# Designing a minibinder for a YfiR family protein

The target is a YfiR family protein from Verrucomicrobiota, or possibly one domain of it.

Target sequence: MRIARRQFLGHLLAAALAVALAWELSAQTPLSPYQHKALYLFNFAKYTEWPKDAFAGDDAPFVLGILGKDPFGKDLEVIKGKTVRGRKLEVKYFSTLEEVSGCQLLFIALSETNNLAQILKALENTSVLTIAEADGFLQASGMINLVTEKKTAGTQSVAFEVNLAAAQKANLKLDAQLLKLARNVLRT

Starting binder: MSEDEKIAFEILAKIIDKGAKLVFGDLDEEEQKKLKKEIAELLEEFAKYATDPKKVLDEAEKYLEENKDSMSGKDFFHEVEFLDWIKYKLEKLQ

Backbone model:
């Protein structure tokens, strides 16, 4: 009786999931741009190697920092509560550069576009993976820039570009297959 | 995994492959329509066999990680992202 009840509940859950996915996938844009960007942040966290001294200890969380005006809002829910590289994923929100501390990955919001050079200089001797969505970010020695593209069918997708030289200077090791997905890789 | 769960896993692998292409690929309208129909049929079949959908999704994640080096980087990361999105949707139903 109890086993049959669990199998029945499992089938109901699978049916509900199937209906939800079919409904979502019938839409023009089933994944919003900032949900897609959040999933990229999660992949950058999973497929980048940090030096051991980037963490306070073996039990320290993986901290995703957001500097400036948060563009994700609810869309960040797709990655909250996850585990990455054996560590609990935590999100911290910073209003100013002076507040930034204890993160392995820093998303720099568009509200900070006029401060990118100052932010990147402050982080130049750290192993913080810097990510933004601003023109010229890689040329200013930012590491990953997210880009929105228009698809053939008129919907939007998200791509990214990498400044590998900047990441290497920070002792960050990006996965080779992640680099193959990048739209562009600056090696020098 | 049970025999039903093995069948559900094989169906899920097809769903992930096609779904990643639909969501992250650059398809024309006819290709999108074809994939949407194929995925809807696979989802109906998945529901018949997935007695423990979370377990099957966890096995799919393990499979992708174990086979990362045998896949193109584009296919691998798009399938990982699609699977992560499915897992999120399952969490929202609970």
């Amino acid at each position: 009786m109890r086993i049959a009840r669990r199998q029945f509940l499992g089938h109901l859950l699978a049916a509900a999931l199937a209906v939800a996915l079919a409904w979502e996938l019938s839409a023009q844009t089933p994944l919003s741009p900032y949900q897609h960007k959040a999933l990229y942040l999660f992949n950058f966290a999973k497929y980048t190697e940090w030096p051991k001294d980037a963490f306070a200890g073996d039990d320290a969380p993986f901290v995703l920092g957001i500097l400036g005006k948060d563009p994700f809002g609810k869309d960040l829910e797709v990655i909250k509560g996850k585990t990455v590289r054996g560590r609990k994923l935590e999100v911290k929100y910073f209003s100013t550069l002076e507040e930034v501390s204890g993160c392995q990955l820093l998303f720099i919001a568009l509200s900070e576009t006029n401060n990118l050079a100052q932010i990147l200089k402050a982080l130049e001797n750290t192993s913080v993976l810097t990510i933004a969505e601003a023109d010229g970010f890689l040329q200013a020695s930012g590491m990953i820039n997210l880009v929105t593209e228009k698809k053939t069918a008129g919907t939007q997708s998200v791509a990214f570009e990498v400044n590998l030289a900047a990441a290497q200077k920070a002792n960050l090791k990006l996965d080779a297959q992640l680099l193959k997905l990048a739209r562009n890789v600056l090696r020098t | 995994m049970s025999e039903d769960e093995k069948i559900a896993f094989e169906i899920l692998a097809k769903i992930i492959d096609k779904g990643a292409k639909l969501v992250f690929g650059d398809l024309d309208e006819e290709e999108q329509k074809k994939l949407k129909k194929e995925i809807a049929e696979l989802l109906e079949e998945f529901a018949k066999y997935a007695t423990d959908p979370k377990k099957v999704l966890d096995e799919a994640e393990k499979y992708l990680e174990e086979n990362k080096d045998s896949m193109s980087g584009k296919d691998f990361f798009h399938e990982v992202e699609f699977l992560d999105w499915i897992k999120y949707k399952l969490e929202k139903l609970q």

All structures and effects on binding here are a prediction model's estimates, not measurements.

## Helix 4 and its surroundings

The first mutant is L43I/P53A/F77I/D84E. Binder Leu43 and Pro53 rest on the target's N-terminal helix, Phe77 lies against target Asn43, Tyr47, Gln177, Leu178 and Leu181, and Asp84 pairs with target Lys46. Predicted binding drops sharply. Glu84 keeps the salt bridge, but Ile77 loses target Asn43, and the binder shifts, bringing Ile43 onto target Ala20 and Trp23. Altered packing may be responsible, though no single replacement can be blamed.

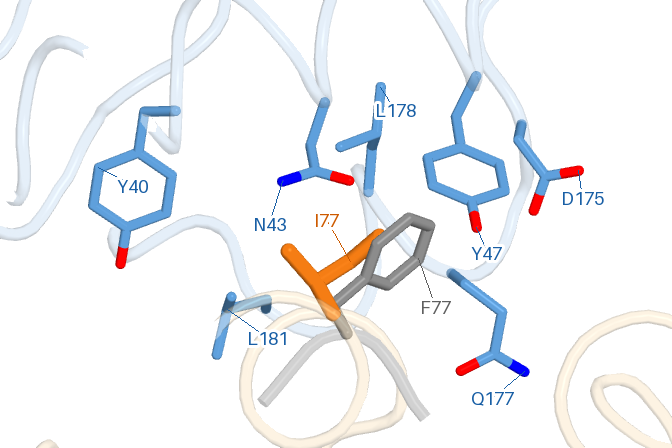
F77I beside target Asn43, Tyr47 and Leu181, with the old side chain gray, the new one orange and target residues blue. In every panel, a dashed line is a polar contact in that particular model; the text counts only contacts that most of the models share.

In M71Y/E81L/D84Q, the binder's Met71 starts with a backbone hydrogen bond to target Gln177, Glu81 bonds to target His36 and Asn43, and Asp84 pairs with target Lys46. Once these replacements are in, predicted affinity is higher, and the mutant becomes the parent sequence. Leu81 packs against target Leu39, Tyr40 and Asn43, a largely hydrophobic patch that plausibly prefers it to a carboxylate. Gln84 bonds to target Asn43, binder Glu61 and Glu65 take over the pairing with Lys46, and Tyr71 makes little contact.

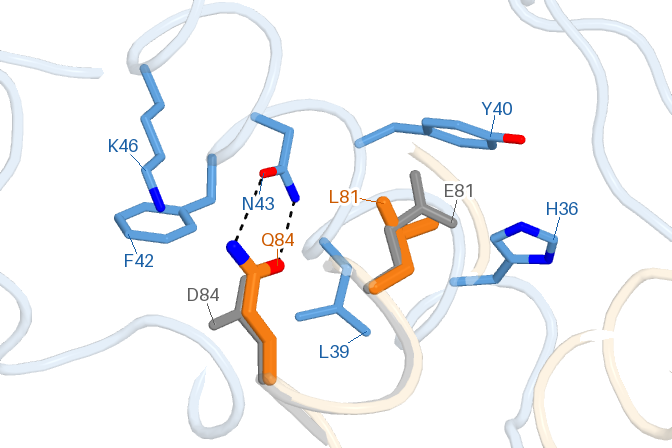
E81L and D84Q near target Leu39, Tyr40, Asn43 and Lys46.

L43F/A50N/F77W enlarges three binder residues: Leu43 on target Ala18, Leu21 and Ala22, Ala50 grazing target His11, and Phe77 beside target Tyr47. This variant's affinity probably sinks below that of the parent sequence. Trp77 adds a hydrogen bond to the backbone of target Gln177 and Asn50 reaches target Gln7, but Phe43 loses target Ala22 and binder Ala47 leaves target Ala14. The extra bulk may unsettle the fit.

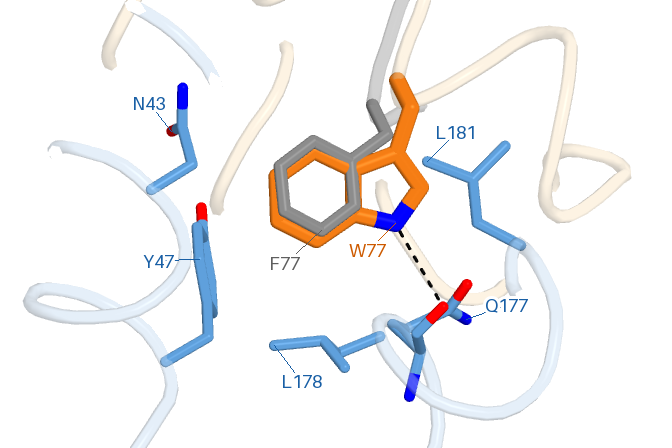
F77W among target Asn43, Tyr47, Gln177, Leu178 and Leu181.

G25P/A50E/L81I/L93Y changes binder Gly25, whose backbone bonds to target Lys151, along with Ala50, Leu81 on the target's Leu39 patch, and Leu93 on target Ala16 and Leu17. The model rates it a large setback. Pro25 loses the hydrogen bond, perhaps because proline restricts the loop. Tyr93 moves to target Ala20, Glu50 touches target Gln7, and Ile81 loses target Asn43.

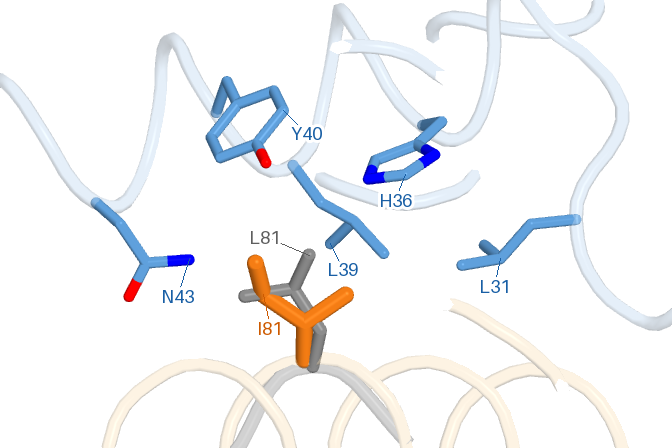
L81I beside target Leu39, Tyr40 and Asn43.

L81I/L90I/E91V tries Ile81 in different company. Binder Leu90 covers target Leu13 and Leu17, and Glu91 pairs with target Lys82. The mutant is predicted to make an essentially unchanged binder. Ile90 keeps both partners, while Val91 has no steady contact, suggesting that the salt bridge is dispensable. Ile81 again loses target Asn43, so that loss alone is unlikely to explain the previous result.

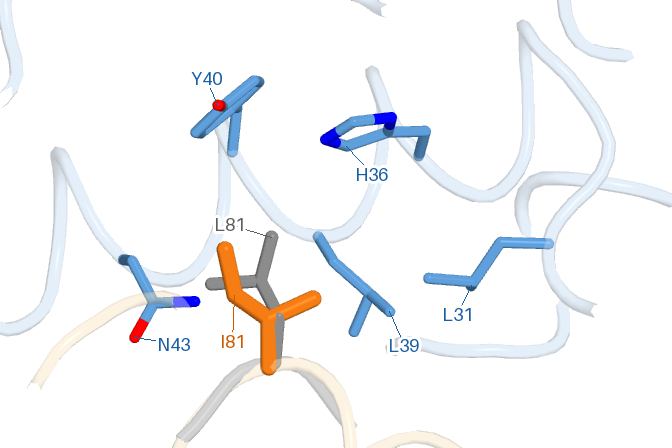
L81I facing target Leu39, Tyr40 and Asn43.

G73A/F77M/V80M/I86M lies wholly in binder helix 4. Gly73 and Val80 only brush the target, Phe77 sits against target Tyr47 and Leu181, and Ile86 touches target Leu21. Its predicted effect is to strengthen binding, and it becomes the parent sequence. Ala73 packs against target Gln177, Lys180 and Leu181, and its methyl group may also steady the helix. Flexible Met77 reaches target Tyr40, perhaps fitting better than a rigid ring. Met80 and Met86 change the contacts little.

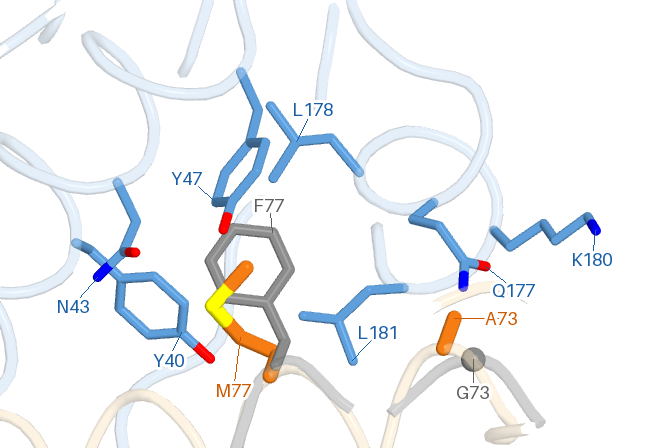
F77M and G73A near target Tyr40, Tyr47, Gln177 and Leu181.

Q84D/W85F/Y88F alters binder Gln84 at target Phe42 and Asn43, Trp85 against target Leu21, Glu24, Pro30 and Leu31, and Tyr88 on target Glu77 and Val78. Computed binding drops, although Asp84 regains the salt bridge to target Lys46. Phe88 keeps its partners, but Phe85 no longer reaches target Pro30. The smaller ring may fill this site less well.

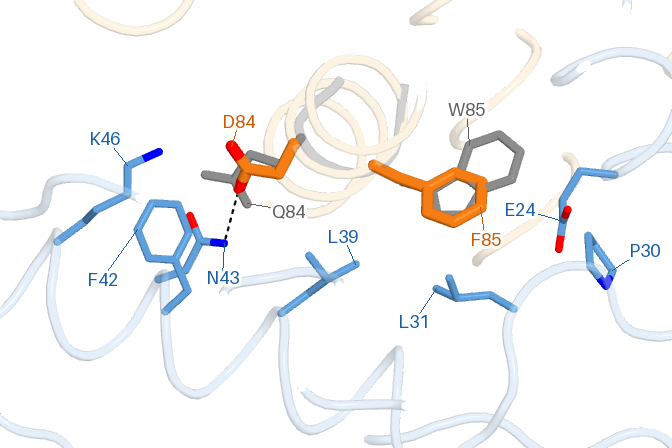
W85F and Q84D near target Pro30, Leu31, Asn43 and Lys46.

E61R/A73P/Q84L replaces binder Glu61, paired with target Lys46, Ala73, against target Gln177, Lys180 and Leu181, and Gln84, bonded to target Asn43. With these in place, affinity is expected to be much lower. Arg61 has no steady partner, Pro73 loses Leu181, and Leu84 trades its hydrogen bond for packing against target Leu39 and Lys82. Binder Lys68 also releases target Asp175 and Gln177. Charge reversal near Lys46 and proline in a helix are both plausible costs.

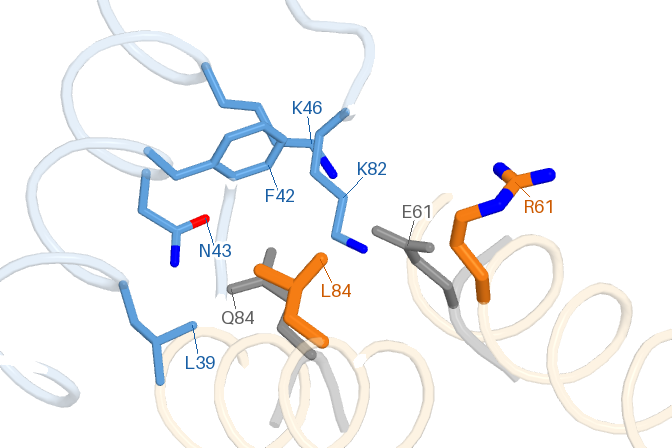
Q84L and E61R near target Phe42, Asn43 and Lys46.

## The loops and the edges of the interface

In D26Y/L27I/E65I/Q94L, binder Asp26 initially bonds to target Thr152, Leu27 skims target Ala153, Glu65 engages target Lys46 and Tyr47, and Gln94 touches target Leu13. This variant's affinity probably falls short of the parent's. Tyr26 switches to target Glu149 and Lys151, Ile65 loses both polar interactions, Ile27 remains marginal, and Leu94 keeps its contact. Losing the two acidic anchors is a likely explanation.

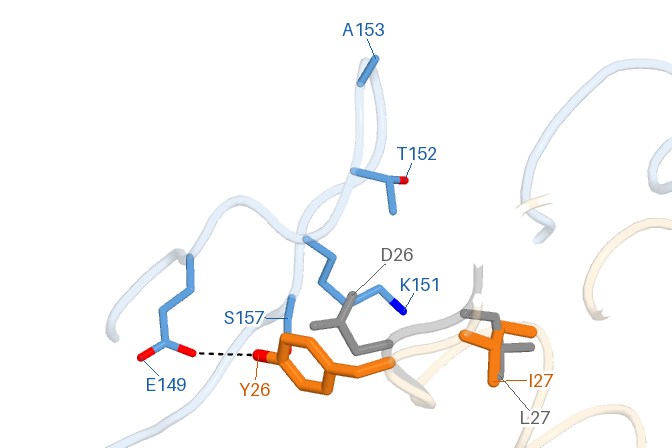
D26Y and L27I beside target Glu149, Lys151 and Thr152.

T51Q/K74L/F76N/K89A changes binder Thr51 on target Gln7 and His11, Lys74 on target Leu181, Phe76 on target Tyr47, and Lys89, paired with target Glu24. It is likely a setback. Gln51 and Asn76 bond to target Gln7 and Gln177 respectively, and Leu74 keeps its contact. These gains apparently cannot offset the lost aromatic packing and salt bridge.

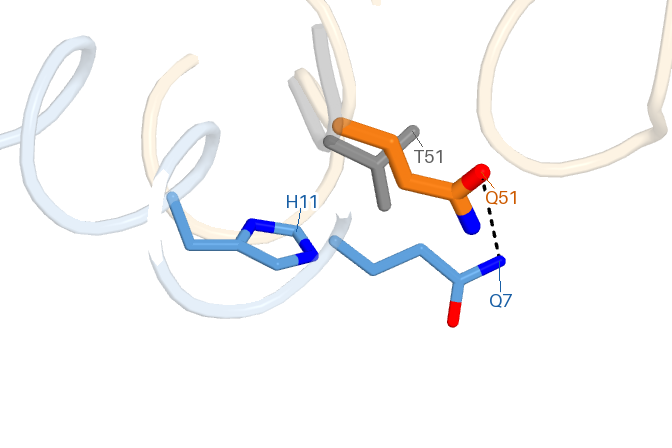
T51Q beside target Gln7 and His11.

E44V/D69T/L90H involves binder Glu44, which has no steady contact, Asp69, just touching target Gln177, and Leu90, on target Leu13 and Leu17. The prediction is a far worse binder, with no reliable placement on the target. New contacts therefore cannot be read. Polar histidine facing two leucines is a reasonable suspect, since isoleucine is tolerated there.

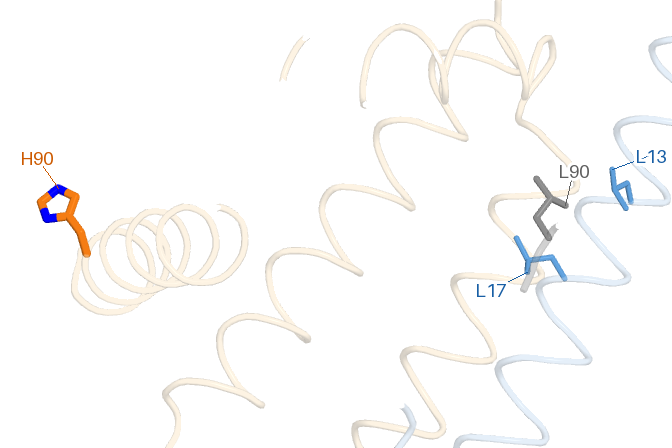
L90H laid onto the parent's pose beside target Leu13 and Leu17.

F24L/D26V/M77Y/F82V replaces binder Phe24 on target Leu31 and His36, Asp26 at target Thr152, Met77 by target Tyr40, and Phe82, grazing target Pro30. Its modelled effect is to weaken binding. Tyr77 bonds to target Asp175 but loses Tyr40, Leu24 leaves its partners, and neither valine holds a contact. The binder's backbone bonds to target Lys151 also vanish, suggesting that this loop has come loose.

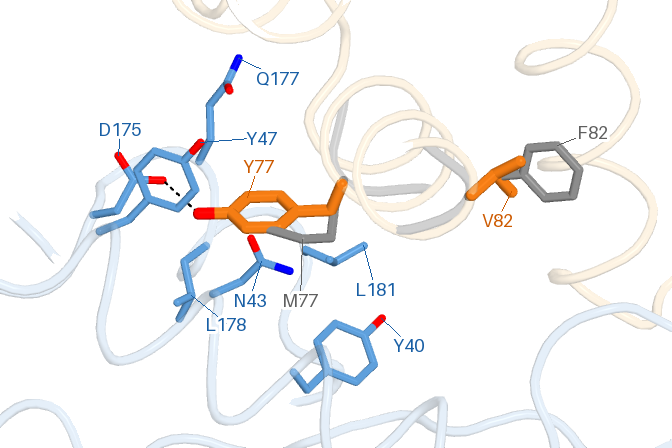
M77Y and F82V, with target Tyr40, Tyr47, Asp175 and Leu181.

## Helices 2 and 3 and their neighbours

L43I/A47P/K48M/L90V faces the target's N-terminal helix: binder Leu43 touches its Ala18 and Leu21, Ala47 and Lys48 adjoin its His11, and Leu90 covers its Leu13 and Leu17. Predicted binding stays about level. Ile43 and Val90 keep their partners, Met48 stays peripheral, and Pro47 retains the backbone bond to target His11 while adding Ala18. Ile43 alone is thus unlikely to explain the first mutant's shift.

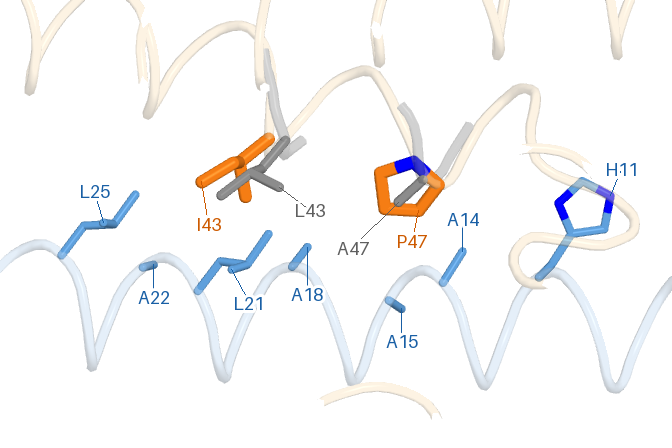
A47P and L43I along target His11, Ala14, Ala18 and Leu21.

E61W/E65T/L93T removes both binder glutamates paired with target Lys46, plus Leu93 on target Leu13, Ala16 and Leu17. Once these replacements are made, computed affinity is lower. Trp61 merely packs against Lys46, Thr65 has no steady contact, and Thr93 loses Leu17. An unpaired target lysine and thinner hydrophobic cover could both contribute.

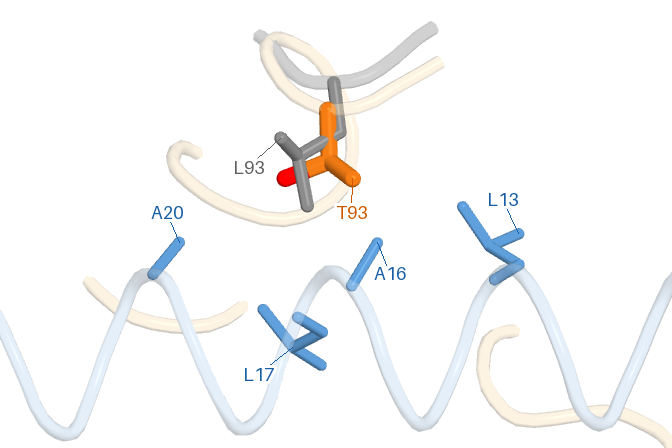
L93T beside target Leu13, Ala16 and Leu17.

F24L/K36Y/A50R/L81A changes binder Phe24 on target Leu31 and His36, Lys36, bonded to the backbone of target Leu25, Ala50 near target His11, and Leu81 on target Leu39 and Tyr40. Its affinity probably sinks far below the parent's. The model finds no dependable arrangement, so any reason is tentative, but shrinking both Phe24 and Leu81 may leave adjoining hydrophobic sites underfilled.

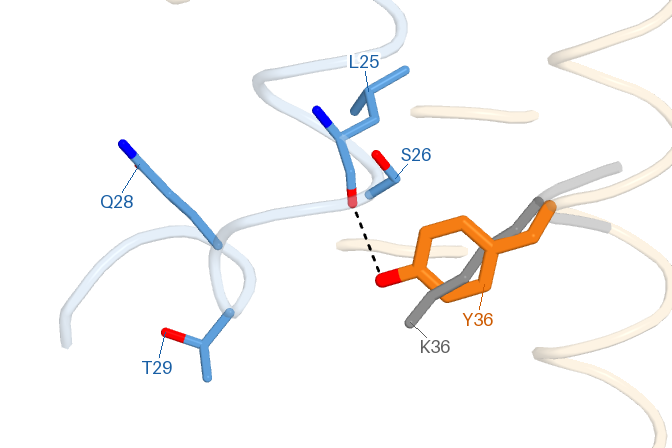
K36Y near target Leu25 and Ser26.

K36Q/T51K/D69E/E91L alters binder Lys36 at target Leu25, Thr51 on target Gln7 and His11, Asp69 skimming target Gln177, and Glu91, now without a steady partner. It is likely a wash. Gln36 preserves the bond to the target backbone, while Lys51, Glu69 and Leu91 make little or no contact, consistent with tolerant positions at the rim.

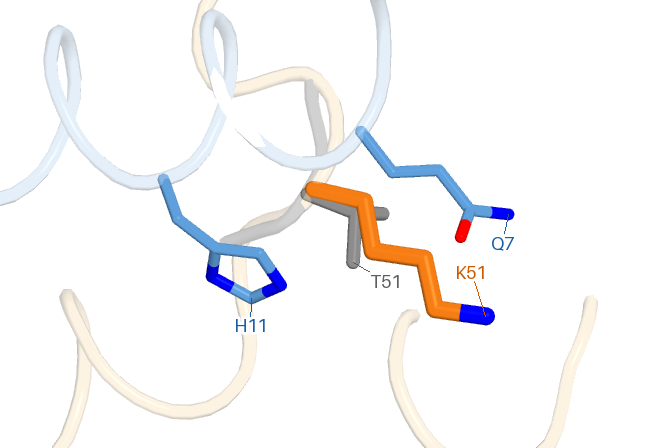
T51K beside target Gln7 and His11.

K34R/A40F/E65D/E91K replaces binder Lys34 and Glu91, neither in steady contact, Ala40, barely reaching target Ala22, and Glu65, engaging target Lys46 and Tyr47. Against the target, it makes for a better predicted binder and is carried forward. Phe40 packs against Ala22, and Lys91 bonds to the backbone of target Lys80. Asp65 keeps the bond to Tyr47, leaving Lys46 to binder Glu61, while Arg34 stays free. The added packing and hydrogen bond may share the credit.

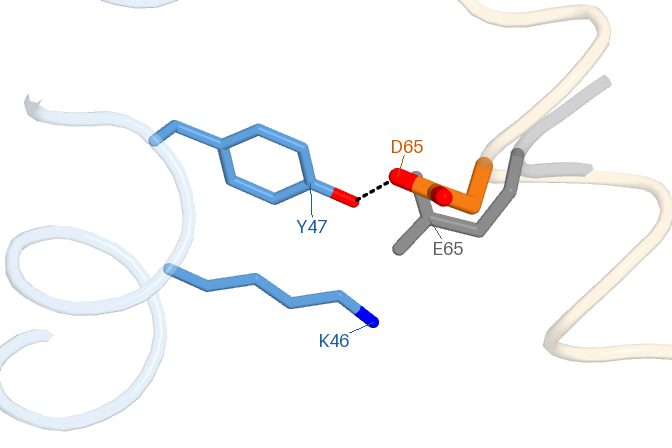
E65D beside target Lys46 and Tyr47.

## The assembled interface

The best design combines M71Y/E81L/D84Q, G73A/F77M/V80M/I86M and K34R/A40F/E65D/E91K. It is predicted to bind far better than the starting design, with a confidently modelled interface.

Final binder: MSEDEKIAFEILAKIIDKGAKLVFGDLDEEEQKRLKKEIFELLEEFAKYATDPKKVLDEAEKYLDENKDSYSAKDFMHEMLFLQWMKYKLKKLQ

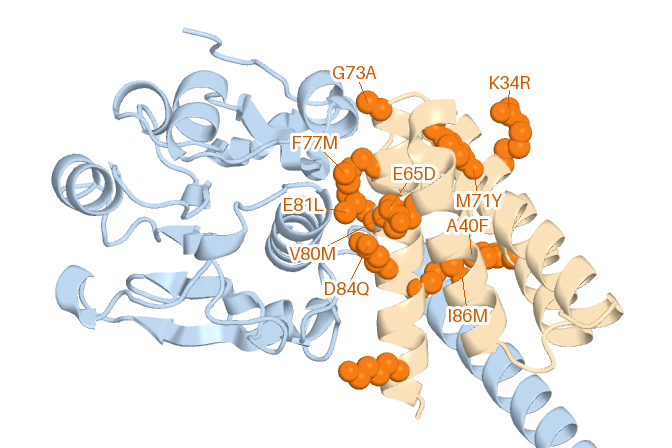
The final complex, with the target pale blue, the binder pale orange and side chains that differ from the start as orange spheres.

Because the replacements come in groups, preferences at single positions remain inferences. The predictions favor a largely hydrophobic helix 4 on the binder: alanine at 73, phenylalanine at 76, flexible methionine at 77, leucine or isoleucine at 81 and tryptophan at 85. Along the target's N-terminal helix, they favor phenylalanine at binder position 40, aliphatic side chains at 43 and 90, and leucine at 93.

Around this core, they favor keeping binder Phe24, Gly25 and Asp26 for the contacts with target Leu31, Lys151 and Thr152. Acids at binder positions 61 and 65 suit target Lys46 and Tyr47, neutral Gln84 suits target Asn43, and binder Lys68, Lys89 and Lys91 suit target Asp175, Glu24 and the Lys80 backbone.

The predictions disfavor combinations that put proline at binder position 25 or 73, enlarge Ala50, put histidine at 90, shrink Phe24 or Trp85, or strip the acids facing target Lys46. An added hydrogen bond or salt bridge is not expected to help if the surrounding fit is lost.